# An antibody Fv against a Scopulibacillus thioredoxin

The starting design was an antibody Fv set against a largely loop-built surface of a thiol-disulfide isomerase/thioredoxin from Scopulibacillus.

Target: MKELSEHHFEASKADRDAALFFISPFCGTCQLAEKMLKVAVMTINPDLNVYKCRVSEWQRKVKDLRIHSVPCLVILQHGEVKDILYAFESVPKLCKVLGNFT

Starting design: VH: EVQLVESGGGVVQPGGSLRLSCAASGFTISGYAMSWIRQAPGKGLEWVSGIIGGGGKIYYRDSVKGRFTISRDNSRKTLYLQMNSLRAEDTAVYYCARLRLFDPGSSAESYWGQGTTVTVSS VL: DIVMTQTPLSLPVTPGEPASISCRSNQDLLKIDEFYALEWYLQKPGQSPRLLIYKASKRDSGVPDRFSGSGAGTDFTLRISRVEAEDVGVYYCMQLFSAPITFGQGTKVDIK

Numbering is sequential along each chain; antibody residues are marked heavy or light, and all others belong to the target. Heavy Ile52 and Tyr59 and light Ala99 and Ile101 gathered around Phe26. Light CDR1 lay along the stretch from Ile67 to Val70, forming backbone hydrogen bonds with His68 and Val70.

All structures and binding changes here were predicted by a computational model, and none was measured. Each design was compared with the baseline, the best design up to that point.

## Light CDR1 near Gln59 and His68

The first mutation, light glutamine 27 to histidine, was inferior by the score. Both side chains only grazed Gln59, so the contacts offered no clear explanation.

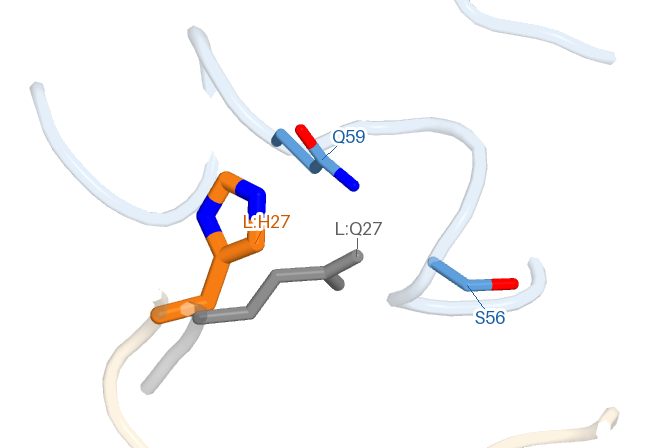
Light glutamine 27 to histidine near Ser56 and Gln59, with the old side chain gray, the new one orange and target residues blue. Here and below, any dashes link polar atoms that lie close in one sampled model; the discussion ignores those that don't recur across predictions.

Light isoleucine 32 to leucine scored about level with the baseline and was not kept. Isoleucine had rested on Cys27 and Val70, whereas leucine lay against His68. Heavy Ile52 and Gly55 gained backbone hydrogen bonds to Gln31, but light Lys31 lost its bond with His68, so gains and losses may have cancelled.

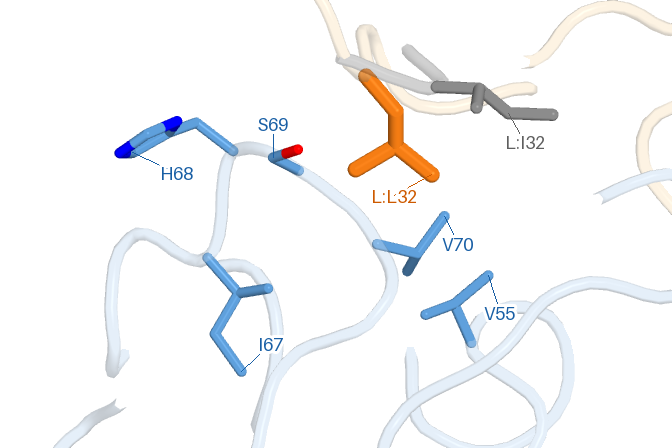
Light isoleucine 32 to leucine near His68 and Val70, with the old binder laid onto the new pose.

Combining heavy serine 110 to valine with light isoleucine 32 to leucine gave a superior design, which became the baseline. The pose shifted, leucine again moved to His68, and heavy CDR2 engaged Gln31, while heavy Lys57 left the like-charged Arg54. Since leucine alone had made little difference, valine presumably contributed, though indirectly: neither residue at heavy 110 held a steady target contact.

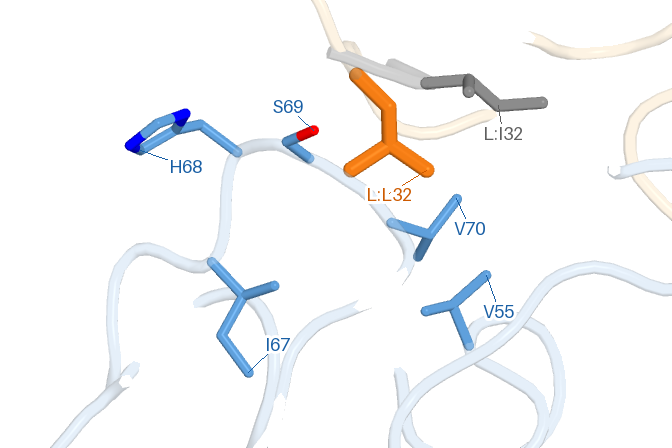
Light isoleucine 32 to leucine in the double mutant, near Val55, His68 and Val70, with the old binder laid onto the new pose.

## Around Arg54, Phe26 and Gln31

Light lysine 31 to tyrosine, together with light serine 98 to aspartate, was far inferior by the score. Lysine had only brushed His68, while tyrosine packed against Ser24 and hydrogen-bonded to it. Aspartate kept serine's bond to Ser56 and added a salt bridge with Arg54. However, heavy Ile52 lost its bond to Gln31 and heavy Lys57 its salt bridge with Glu34, suggesting a cost elsewhere in the interface.

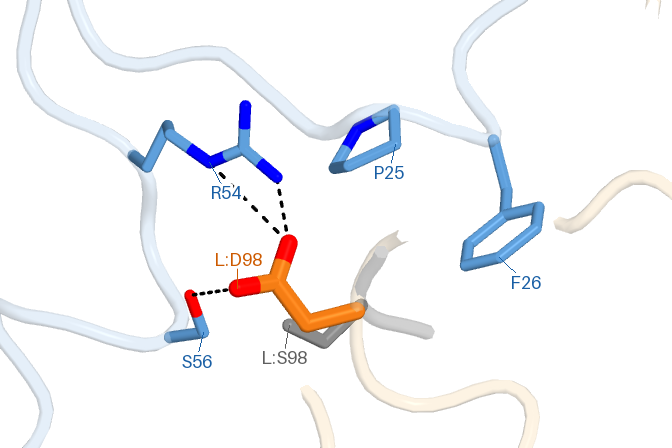
Light serine 98 to aspartate near Arg54 and Ser56.

With light leucine 96 changed to glutamine, the design was far inferior, and the model could not place it reliably on the target. Leucine had scarcely touched Phe26, so its nonpolar side chain may have mattered more for supporting the surrounding loops.

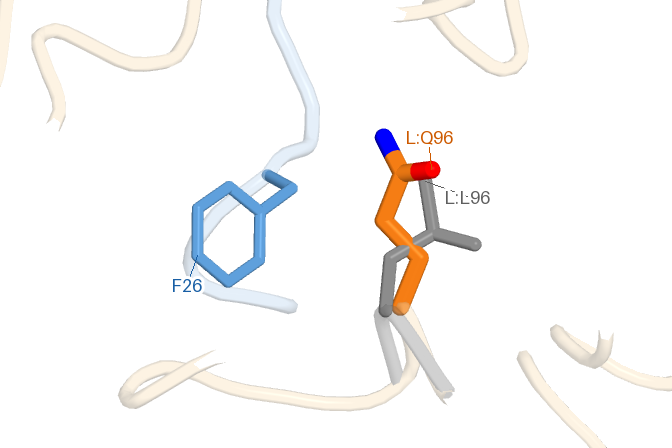
Light leucine 96 to glutamine near Phe26, with the variant laid onto the earlier pose.

Heavy lysine 57 to threonine left the score essentially unchanged and was set aside. Lysine had packed against Gln31 and paired with Glu34, but also sat near the like-charged Lys52. Threonine simply hydrogen-bonded to Gln31, perhaps shedding attraction and repulsion in similar measure.

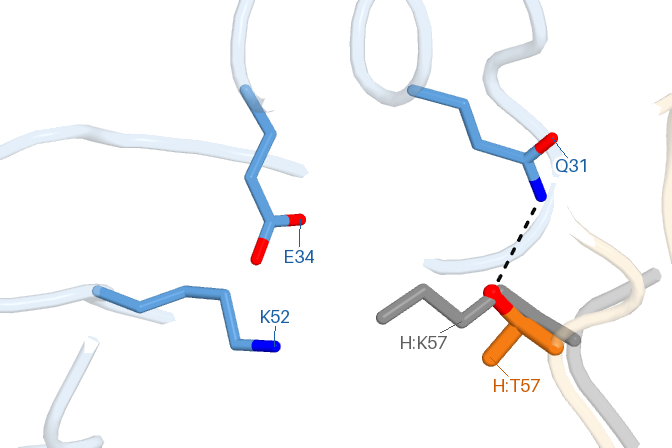
Heavy lysine 57 to threonine near Gln31, Glu34 and Lys52.

The design carrying heavy leucine 101 to threonine was inferior. Leucine had skimmed Phe26 and Gly28, threonine skimmed only Phe26, and heavy Asp103 lost its packing against Cys27. The smaller, more polar residue may have supported heavy CDR3 less well.

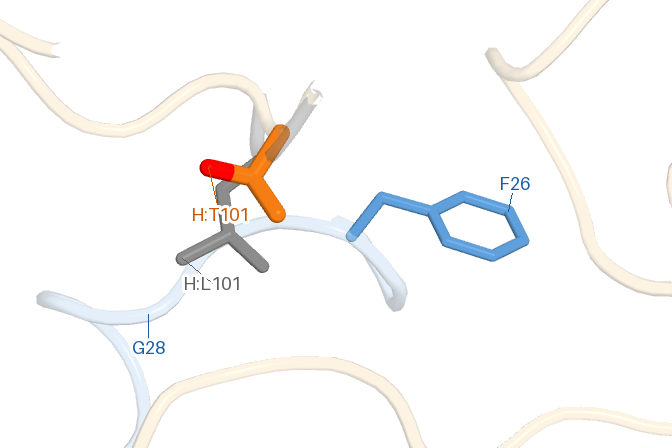
Heavy leucine 101 to threonine near Phe26 and Gly28.

## The backbone at His68 and Phe26

Heavy tyrosine 32 to histidine and light aspartate 33 to asparagine were together superior by the score, and both entered the baseline. Neither residue at heavy 32 made steady target contact. Light Asn33 retained the backbone bond with His68 and the hydrogen bond to Ser69, and added one to the Val70 backbone. An amide can donate hydrogen bonds where a carboxylate cannot, a plausible advantage, although neither mutation was tested alone.

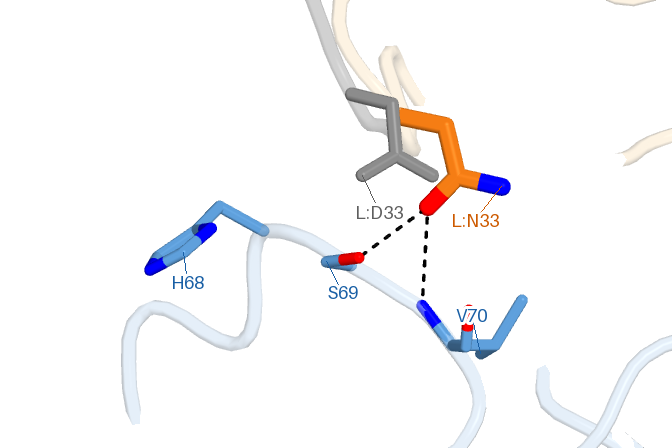
Light aspartate 33 to asparagine beside His68, Ser69 and Val70.

Pairing heavy phenylalanine 102 to tyrosine with light asparagine 33 to methionine produced an inferior design. Tyrosine kept the backbone bond with Phe26 but lost phenylalanine's packing against Ser24 and Phe26. Methionine kept the His68 backbone bond and leaned on Ser69, giving up the hydrogen bonds to Ser69 and Val70.

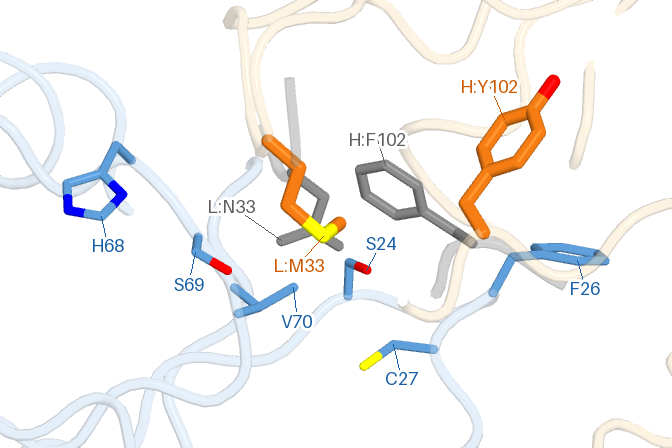
Light asparagine 33 to methionine and heavy phenylalanine 102 to tyrosine, with Ser24, Phe26, His68, Ser69 and Val70.

On its own, heavy phenylalanine 102 to tyrosine was comparable to the baseline and was not adopted. The backbone bond persisted, and heavy Leu101 and light Leu96 closed on Phe26, possibly replacing the lost packing. This pointed to methionine as the liability in the preceding design.

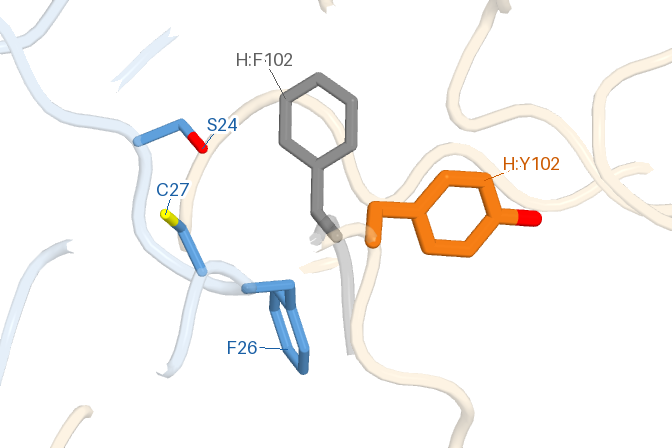
Heavy phenylalanine 102 to tyrosine near Ser24, Phe26 and Cys27.

Heavy tyrosine 59 to histidine plus heavy phenylalanine 102 to tryptophan proved inferior. Histidine still rested on Pro25, and tryptophan preserved both the packing against Ser24 and Phe26 and the backbone bond. The contacts neither explained the decline nor singled out either mutation.

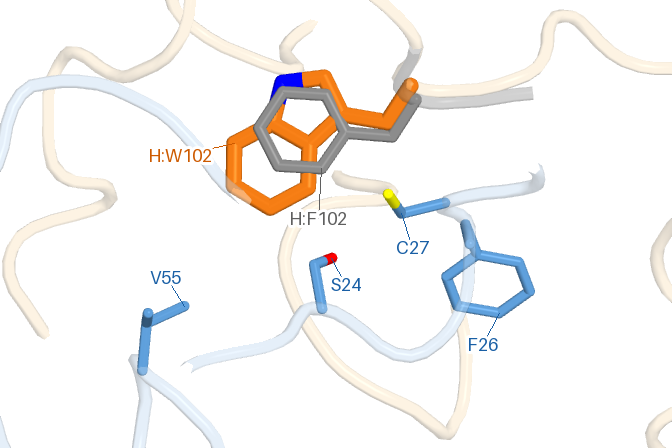
Heavy phenylalanine 102 to tryptophan near Ser24, Phe26, Cys27 and Val55.

Changing heavy proline 104 to tryptophan and light leucine 30 to lysine was far inferior by the score, and no dependable pose emerged. Proline had lacked steady target contact, whereas leucine had nestled against Gln59, Val62 and Lys63. A positive charge beside Lys63, or a bulky residue replacing a loop-stiffening proline, could each have been responsible.

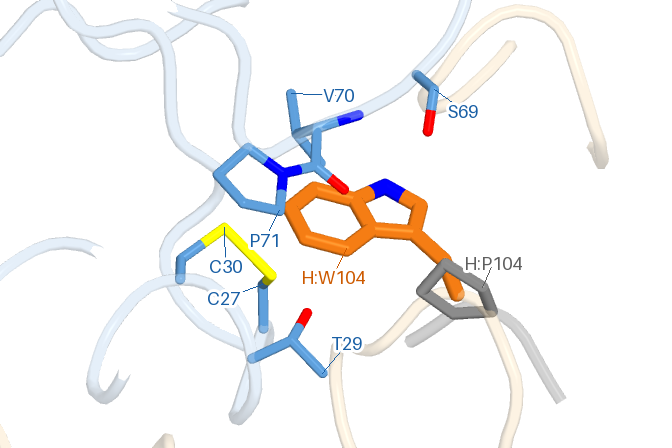
Heavy proline 104 to tryptophan near Cys27, Thr29 and Val70, with the variant laid onto the earlier pose.

## Light CDR3 beside Ser56

Light phenylalanine 97 to tyrosine roughly matched the baseline, which was retained. Both rings packed against Val55 and Ser56. Tyrosine gained a hydrogen bond to Gln59, but the backbone bond to Ser24 disappeared and light Gln27 lost its own bond to Gln59, apparently an even exchange.

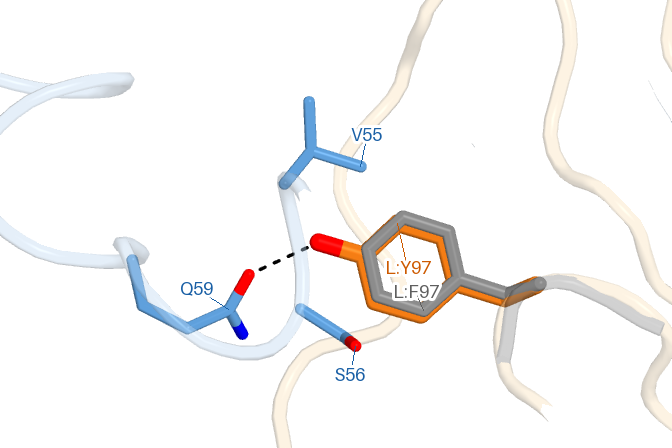
Light phenylalanine 97 to tyrosine near Val55, Ser56 and Gln59.

Light serine 98 to aspartate, this time alone, was superior by the score and was carried forward. Aspartate kept the Ser56 hydrogen bond, packed against Pro25 and Ser56, and formed a salt bridge with Arg54, which also gained a bond to the light Ala99 backbone. Charge complementarity was the likely benefit. Light Tyr31 thus became the suspect in the earlier pairing, although the baseline had since changed.

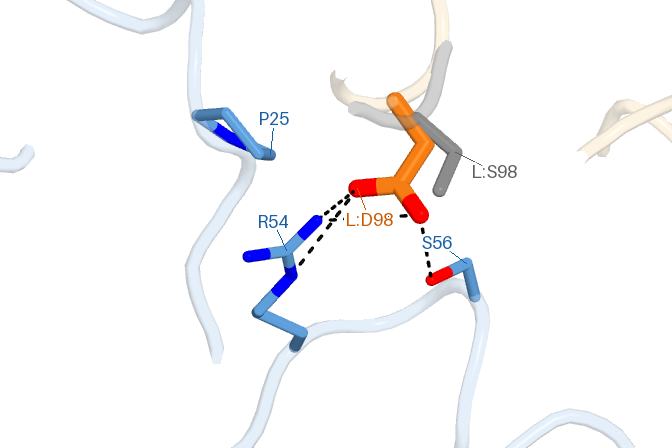
Light serine 98 to aspartate beside Pro25, Arg54 and Ser56.

## Heavy CDR3 beside Gly28

Heavy aspartate 103 to valine with light aspartate 28 to leucine was inferior. The heavy aspartate had hydrogen-bonded to the backbone of Gly28 and Thr29, while the light one had formed a salt bridge with Lys63 and a backbone bond to Gln59. Their nonpolar replacements made only glancing contacts, the pose shifted, and heavy Ile52 and Gly55 released Gln31. Losing either polar anchor could have explained the result.

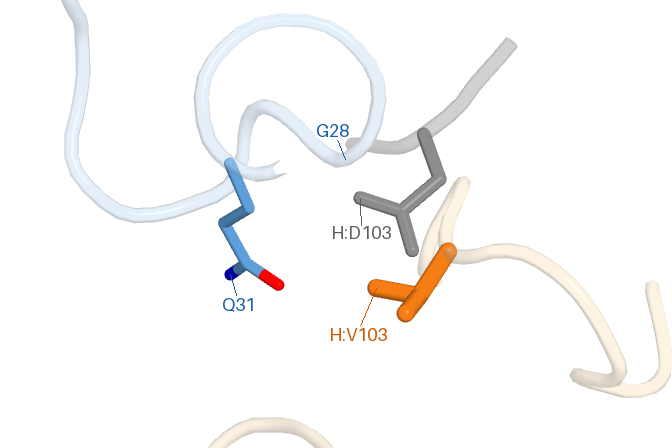
Heavy aspartate 103 to valine near Gly28 and Gln31, with the old binder laid onto the new pose.

The score hardly moved for heavy phenylalanine 102 to leucine, and phenylalanine stayed. Leucine no longer packed against Ser24 but maintained both the packing and the backbone bond with Phe26, suggesting that an aromatic ring was dispensable here.

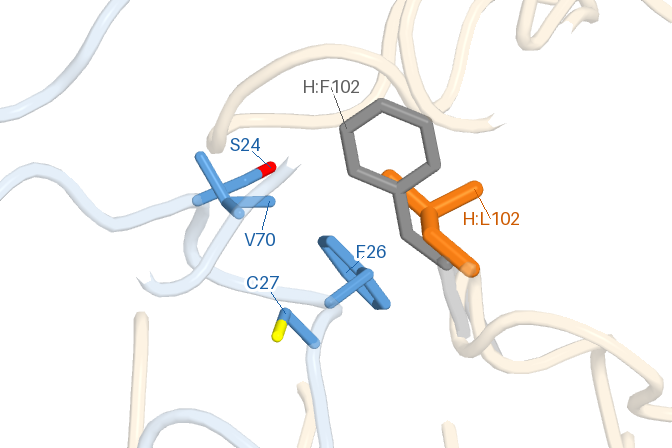
Heavy phenylalanine 102 to leucine near Ser24, Phe26 and Cys27.

Heavy aspartate 103 to asparagine, combined with light leucine 96 to proline, gave a far inferior design. Asparagine lost the bonds to the Gly28 and Thr29 backbone, proline lost leucine's faint touch on Phe26, and heavy Ile52 and Gly55 again let go of Gln31. A carboxylate may have better suited the backbone NH groups at the start of this target helix, but proline could also have distorted light CDR3.

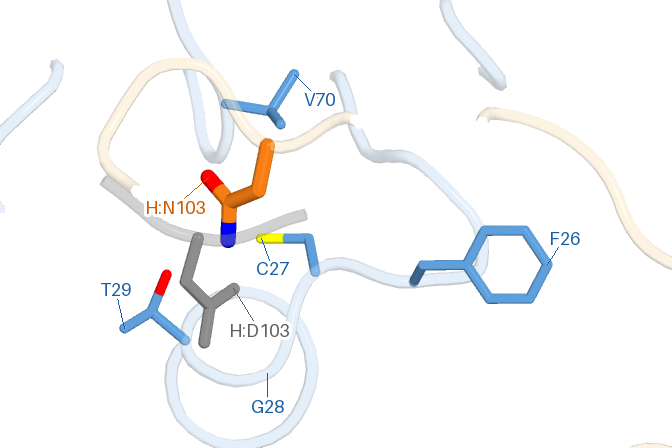
Heavy aspartate 103 to asparagine near Phe26, Gly28 and Thr29.

## The interface as a whole

The best design carried heavy His32 and Val110 with light Leu32, Asn33 and Asp98. It was far superior to the start by the score, and its interface was predicted with confidence.

Final design: VH: EVQLVESGGGVVQPGGSLRLSCAASGFTISGHAMSWIRQAPGKGLEWVSGIIGGGGKIYYRDSVKGRFTISRDNSRKTLYLQMNSLRAEDTAVYYCARLRLFDPGSSAEVYWGQGTTVTVSS VL: DIVMTQTPLSLPVTPGEPASISCRSNQDLLKLNEFYALEWYLQKPGQSPRLLIYKASKRDSGVPDRFSGSGAGTDFTLRISRVEAEDVGVYYCMQLFDAPITFGQGTKVDIK

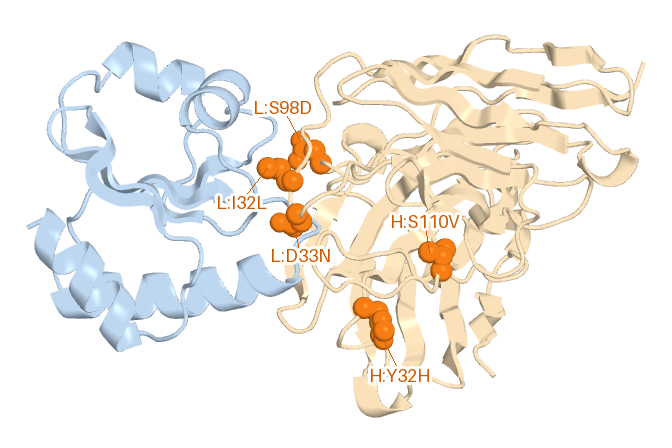
The final complex, with the target pale blue, the binder pale orange and side chains that differ from the start as orange spheres.

The predictions favored a nonpolar enclosure for Phe26, supplied by heavy Trp47, Ile52 and Phe102 and light Ile101. Heavy 102 also accepted tyrosine or leucine, each preserving the backbone bond. Light Leu30, Leu32 and Phe97 provided hydrophobic cover around Val55.

Around this core, the favored pattern was polar: aspartate at light 98 for Arg54, at light 28 for Lys63, and at heavy 103 for the Gly28 and Thr29 backbone. Asparagine at light 33 suited the His68 to Val70 stretch, and the heavy CDR2 backbone held Gln31. Of these, only light Asp98 showed a benefit as a single mutation.

The predictions argued against polar replacements for light Leu96 or heavy Leu101, histidine at light 27, and probably methionine at light 33 or tyrosine at light 31. Paired mutations also suggested caution about replacing light Leu30, heavy Pro104 or the anchoring aspartates.